# Editing a minibinder against a bacterial SnoaL-like domain-containing protein

Target sequence: MSTAATDEAAVRELHRGFIDANKVGDVAFLKAHMVPGDKLIWDNLNKSVYIGLDHICRLWEYLRYVSGGVPAQVEVWDEQVHVVGDLAWVHAMMRFQADFGPVGKVDMPSRETEIWQRIDGEWKMVHFHCSIHEPEGAEGGL

Starting minibinder: MTLEEKLDKSFKKMIELFKKLKVEQKKSGGKSNKTGSGETWKELDEVNKEFMKNFDKWDKERE

The predicted pose of the binder on its target:
């Protein structure tokens, strides 16, 4: 029997694993911990939407190719994990920095949200959303 | 150009456009609703569409 505290710890550990996987394009992590098929929805930094596990795995393969296997730096802070039954969500501030060789270097401060669902006793990510810090964010601020 | 070269070219352009957005934001003095960034965002949207089109082709070729 799981509790909210135990489930929160499990999802937080998966979030840490996801961040580590993101640094190196670890597609095996995605296959192990994301919902299979087309249920996964991934909203990326550049307005691209990737539908399905195979789709996002292909993106990570492309990014590894263009980076020549050089790991990215990924910083995360202000992590929040919330669990309600078989659903959980994660919010964090993130900074993604990568060197894609001749293609260029990126430094992407962002905010990210993940939705995890317990499916057959295992937590699987069903949604990823990430947005860069809006250049116009001050426009609508209080 | 190969699909990979097309992907690399469009990805490079997206990186350049993000850098341009950062410059435009600074020139507005923090008042983002008064920047010229709307046109830069529109250009980024078009490059993103180009990338996704070629990415989907590249994805199918690797199946």
């Amino acid at each position: 029997m799981s509790t909210a505290a135990t489930d929160e710890a499990a999802v937080r550990e998966l979030h840490r694993g996801f961040i580590d996987a993101n640094k190196v394009g670890d597609v095996a992590f995605l296959k192990a911990h994301m919902v299979p098929g087309d249920k996964l929805i991934w909203d990326n930094l550049n307005k691209s939407v990737y539908i399905g596990l195979d789709h996002i795995c292909r993106l990570w393969e492309y990014l590894r190719y263009v980076s020549g296997g050089v790991p990215a730096q990924v910083e995360v802070w202000d992590e929040q994990v919330h669990v309600v039954g078989d659903l959980a969500w994660v919010h964090a501030m993130m900074r993604f920095q990568a060197d894609f060789g001749p293609v260029g270097k990126v430094d992407m401060p962002s905010r990210e949200t993940e939705i995890w669902q317990r499916i057959d006793g295992e937590w699987k990510m069903v949604h990823f959303h990430c947005s860069i810090h809006e250049p116009e964010g001050a426009e609508g601020g209080l | 150009m190969t699909l990979e070269e097309k992907l690399d070219k469009s990805f490079k352009k997206m990186i350049e456009l993000f850098k341009k957005l950062k410059v435009e934001q600074k020139k507005s003095g923090g008042k983002s609703n008064k920047t010229g960034s709307g046109e830069t965002w529109k250009e980024l949207d078009e490059v993103n569409k180009e990338f996704m089109k070629n990415f989907d082709k590249w994805d199918k070729e690797r199946e």

The structures and binding effects here are model predictions, so experiments might show something different.

## 1. L7M

L7M is computed to be favorable and becomes the template. In the binder's first helix, leucine 7 packs against Y62 of a target helix and makes a backbone hydrogen bond to it. Methionine keeps only the packing. The contacts alone do not explain the gain, though a flexible, unbranched side chain may settle more easily against the ring.

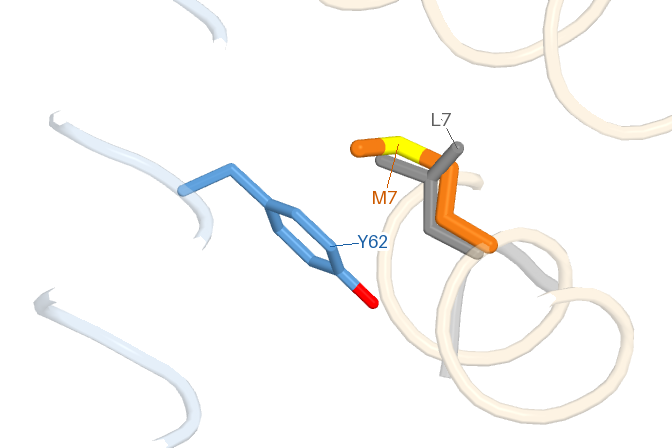
L7M beside target Y62, with the old side chain in gray, the new one in orange and target residues in blue. Dashes in these pictures mark polar contacts in a single prediction; the discussion ignores those that don't recur across predictions.

## 2. L21K

L21K ranks level with the template and is not kept. This first-helix leucine only grazes target I132, and lysine finds no steady partner. Binder D45 also stops packing against target K47. Position 21 seems peripheral enough to accept a charge.

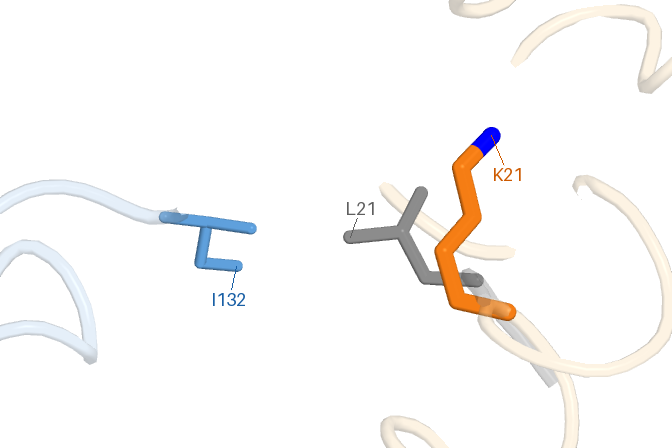
L21K with target I132.

## 3. M7F

The calculation strongly disfavors M7F, so methionine stays. M7 rests against target Y62, whereas the phenylalanine mutant has no reliably predicted binding pose. With no new contacts to inspect, one can only infer that a rigid ring is too bulky where leucine and methionine both fit.

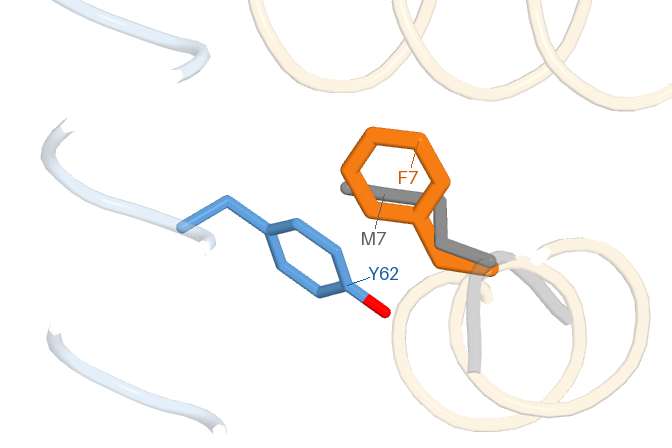
M7F with target Y62.

## 4. F51W

F51W scores above the template and replaces it. In the binder's second helix, F51 packs on target Y62. Tryptophan keeps that contact, reaches target L59 and hydrogen bonds to Y50 on a target strand. Its larger ring and NH donor plausibly suit a site offering both nonpolar surface and a polar partner. Elsewhere, binder K26 gains a salt bridge to target E136, and binder N48 shifts its packing from target S48 to K47.

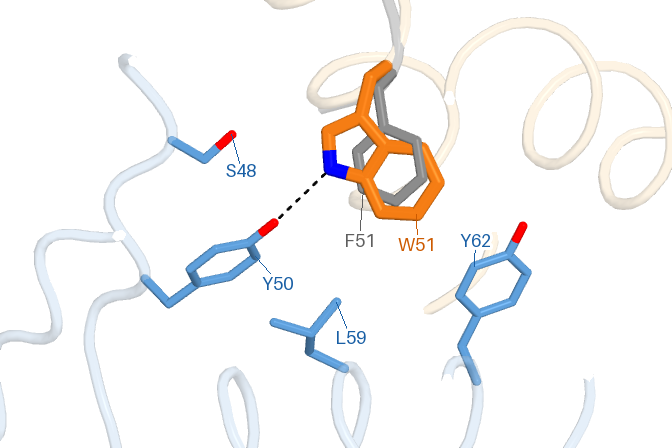
F51W among target S48, Y50, L59 and Y62.

## 5. E4V+D56N

E4V+D56N is expected to help, and both edits enter the template. Early in the binder's first helix, E4 hardly reaches target Y65, while valine packs against it, as suits a nonpolar group beside an aromatic ring. In the second helix, N56 preserves the hydrogen bond from D56 to target H55 without the charge. Binder K26 stops packing on target E136. Since the edits arrive together, neither can be given the credit.

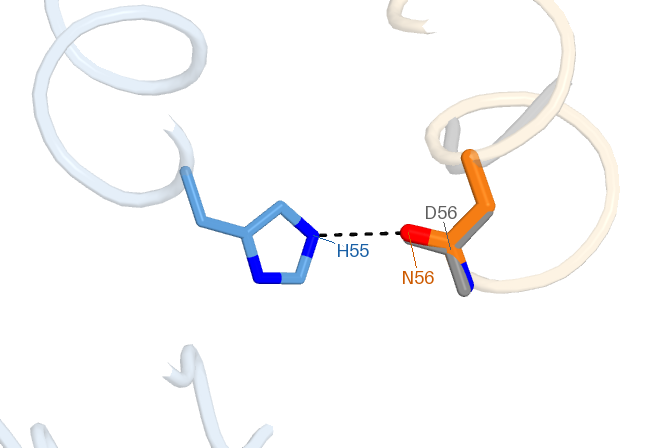
D56N with target H55.

## 6. D8Q+V23E

D8Q+V23E ranks worse and is dropped. Binder D8, in the first helix, hydrogen bonds to target Y62 and packs on V103. Glutamine keeps V103 and adds target V66, but gives up the hydrogen bond. Position 23, in the same helix, has no steady target contact with either side chain. Binder V4 also loses target Y65, and binder K22 loses E134. The missing hydrogen bond is a plausible cause, but this mutant cannot separate the two edits.

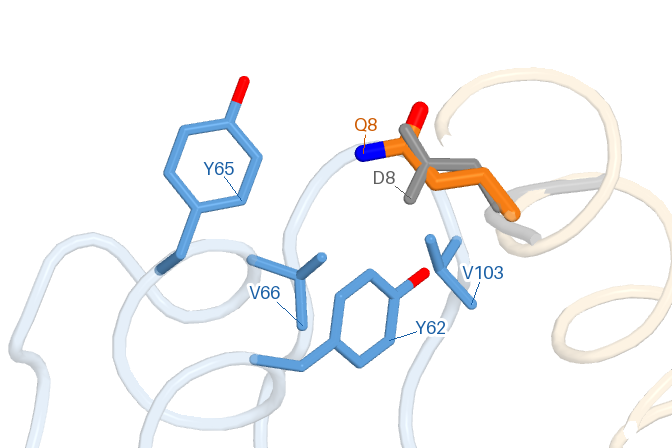
D8Q with target Y62, Y65, V66 and V103.

## 7. D8Q

On its own, D8Q is computed to be unfavorable, leaving the template unchanged. Q8 again packs on target V103 without bonding to Y62, while binder V4 and W51 lose their packing on target Y65 and L59, respectively. This edit therefore suffices to cause a loss, perhaps because the longer side chain carries its polar end out of position.

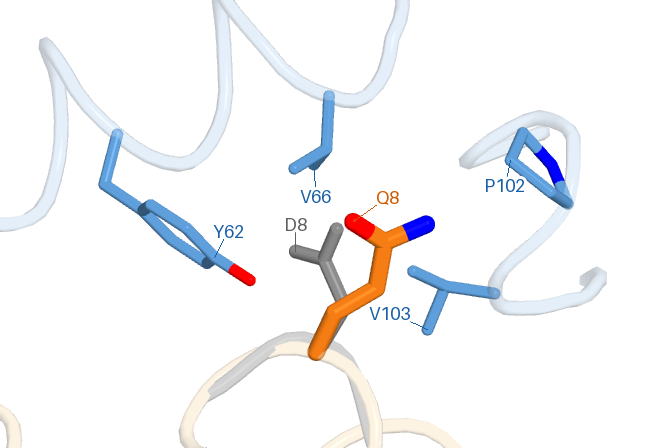
D8Q alone, with target Y62, V66, P102 and V103.

## 8. F11L

F11L makes no clear computed difference, and phenylalanine is retained. From the binder's first helix, F11 fits among target Y62, L63, V66, F100 and V103. Leucine reaches all but L63. Meanwhile, binder D8 gains packing on target Y65 and binder K22 loses E134. This hydrophobic patch apparently accepts a sizable nonpolar group without requiring a ring.

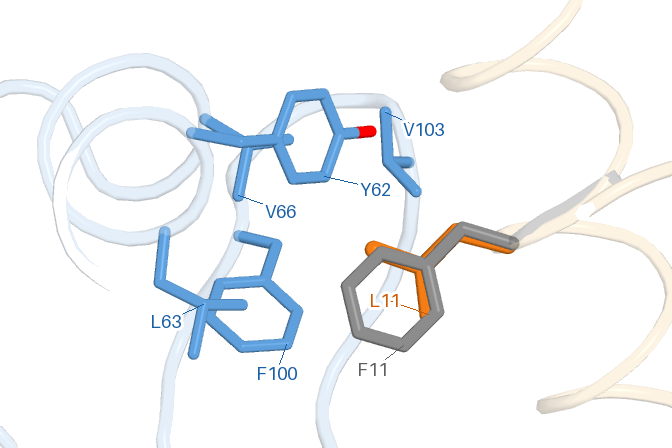
F11L among target Y62, L63, V66, F100 and V103.

## 9. D59A

The calculation is indifferent to D59A, so the template stands. Binder D59, in the second helix, packs against target R58 and forms a salt bridge with it. Alanine keeps only the packing. The charge pair may add little because water competes for both partners.

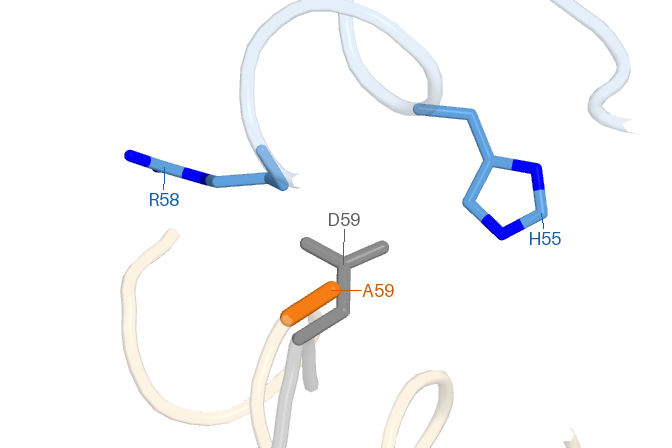
D59A with target H55 and R58.

## 10. Q25L

Q25L scores about the same as the template and is set aside. In the binder's first helix, glutamine brushes E134 in a target loop, and leucine instead brushes G137. A more hydrophobic side chain probably gains little with so little surface to bury.

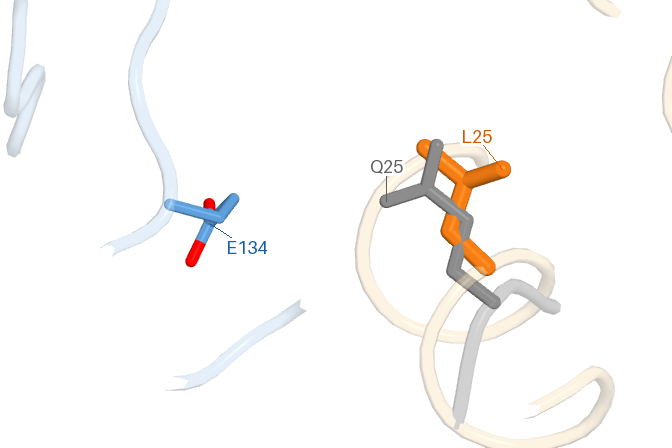
Q25L with target E134.

## 11. F18L

F18L is expected neither to help nor to hurt, and is not adopted. Binder F18, in the first helix, packs against target N46, M108 and I132. The smaller leucine makes only glancing contact with the last two, and the salt bridge from binder D59 to target R58 disappears. The contacts do not explain why these losses cost so little.

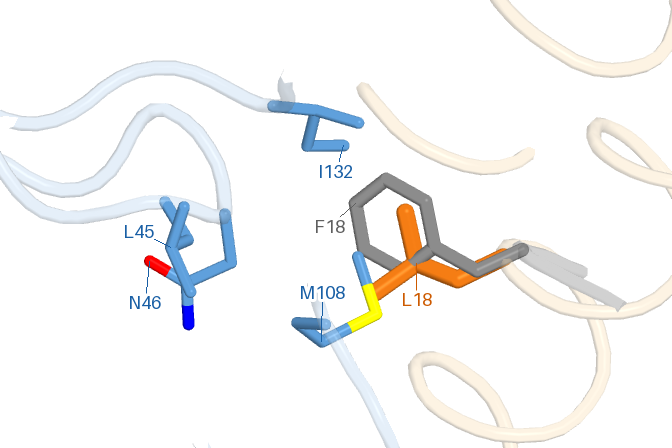
F18L with target L45, N46, M108 and I132.

## 12. M14L+F55I

M14L+F55I scores far below the template and is discarded. In the binder's first helix, M14 packs on target N46, while L14 has no steady contact. In the second, F55 lies against target Y50, H55, R58 and L59, and isoleucine holds only the last two. Binder W51 also loses target L59. A compact, branched side chain may be unable to span the surface the ring covers, although either edit could be responsible here.

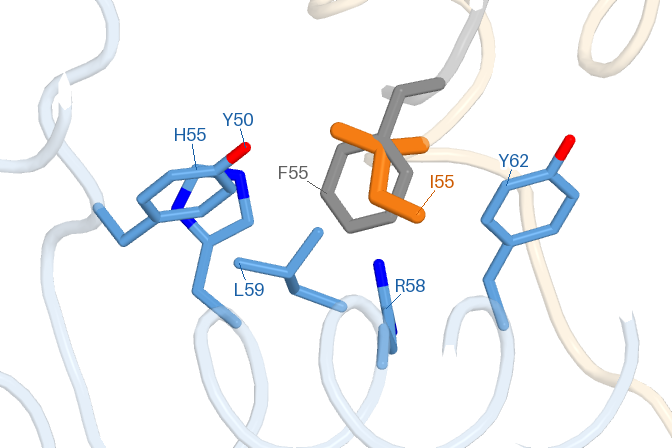
F55I with target Y50, H55, R58, L59 and Y62.

## 13. K19S

With K19S, the ranking is essentially unchanged, and lysine stays. This first-helix residue only skims target K105, and serine has no lasting contact. Binder K12 and K22 gain hydrogen bonds to the target backbone at P102 and D107, respectively, while K22 loses E134. These rearrangements bring no net predicted benefit.

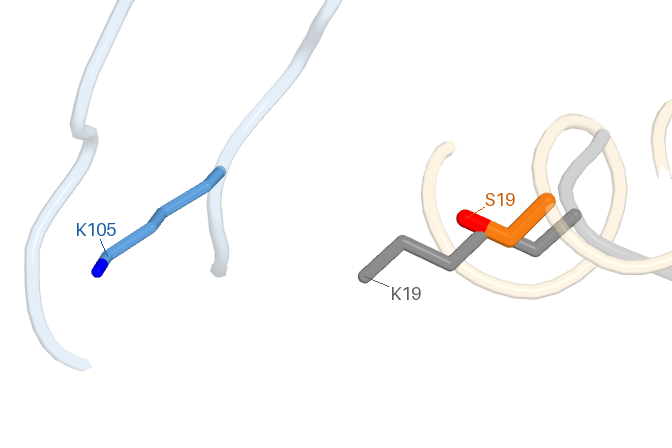
K19S with target K105.

## 14. K12R

K12R is computed to be neutral and is not carried forward. Both side chains pack on target V103 from the binder's first helix, though binder K22 loses target E134 in the mutant. Lysine and arginine each have a nonpolar stem, which may be all this contact needs.

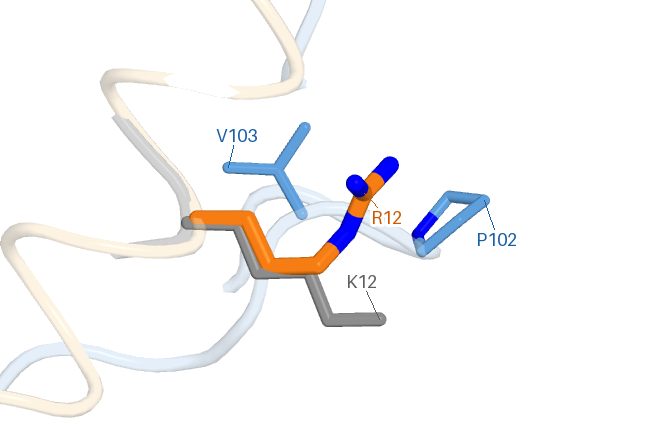
K12R with target P102 and V103.

## 15. M14L

Alone, M14L scores on a par with the template, which keeps its methionine. Packing on target N46 gives way to light contact with N46, G140, G141 and L142. Binder K22 and N48 lose packing on target E134 and K47, respectively. This tolerance points to F55I as the likely source of the large loss in mutant 12, though an effect of the combination remains possible.

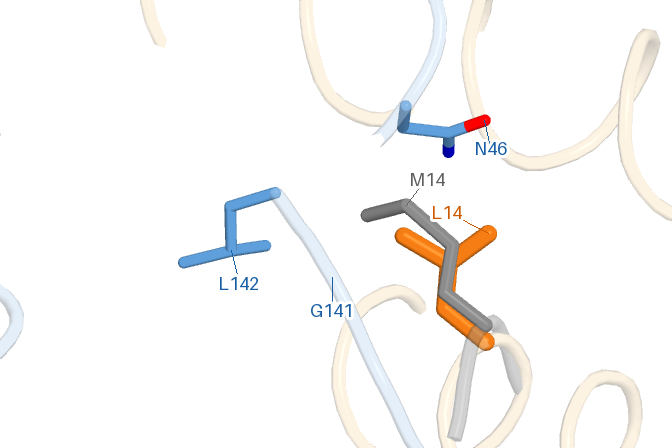
M14L with target N46, G141 and L142.

## 16. K22Q

K22Q ranks neither better nor worse, so the template is kept. Binder K22, in the first helix, packs on target E134, whereas glutamine only brushes target D107 and P109. Binder K19 gains a hydrogen bond to the backbone of target K105. The E134 contact has vanished in several neutral mutants, which suggests it matters little.

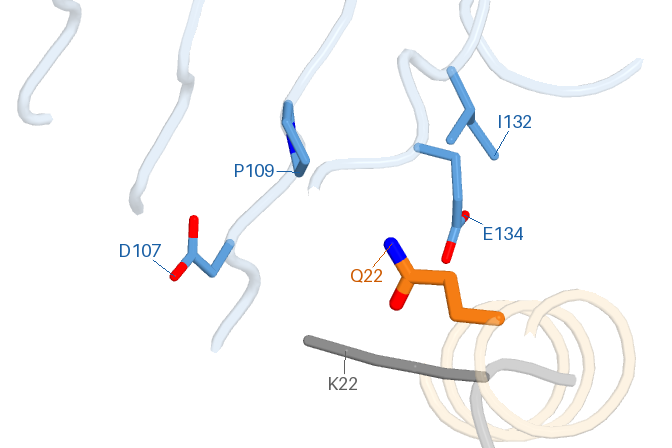
K22Q with target D107, P109, I132 and E134.

## 17. D8N

D8N has no clear effect in the calculation, and aspartate remains. Like D8, asparagine hydrogen bonds to target Y62 and packs on V103. Glutamine carries the same amide on a longer chain, yet loses that bond and ranks worse. Length and hydrogen-bond geometry therefore seem to matter more here than charge.

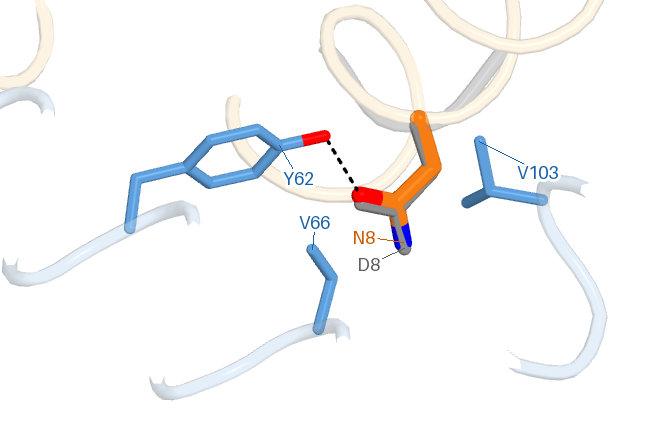
D8N with target Y62, V66 and V103.

## The best design and what the target wants

The best design is the template from mutant 5, carrying E4V+L7M+F51W+D56N. It ranks far better than the start, and its interface is predicted with confidence.

Final sequence: MTLVEKMDKSFKKMIELFKKLKVEQKKSGGKSNKTGSGETWKELDEVNKEWMKNFNKWDKERE

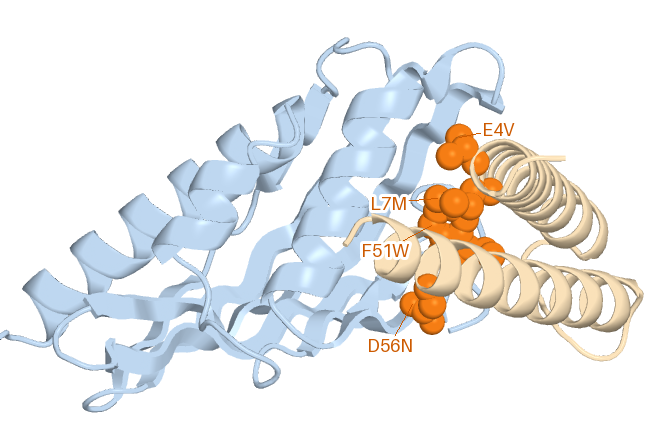
The final complex, with the target in pale blue, the binder in pale orange and side chains that differ from the start as orange spheres.

The predictions favor a largely hydrophobic face around target Y62. On the binder's first helix, position 7 does best with flexible methionine, and position 8 prefers a short hydrogen-bonding side chain, aspartate or asparagine. Position 11 takes phenylalanine or leucine against the patch around target V66, F100 and V103. Binder I15 extends this packing along target V103, G104 and V106, but is untested.

On the second helix, the predictions favor tryptophan at 51, linking target Y50, L59 and Y62, and keeping phenylalanine at 55 against target Y50, H55, R58 and L59. Binder V4 and N56 are supported only as a pair. Binder M52, W58 and R62, the last in a salt bridge with target E61, also line the interface but are never varied.

The edits to avoid are phenylalanine at 7, glutamine at 8 and probably isoleucine at 55. The single substitutions tried at binder positions 12, 14, 18, 19, 21, 22, 25 and 59 change little, even when they remove a salt bridge. Predicted binding seems to depend most on side chains of the right size and shape around target Y50, L59 and Y62.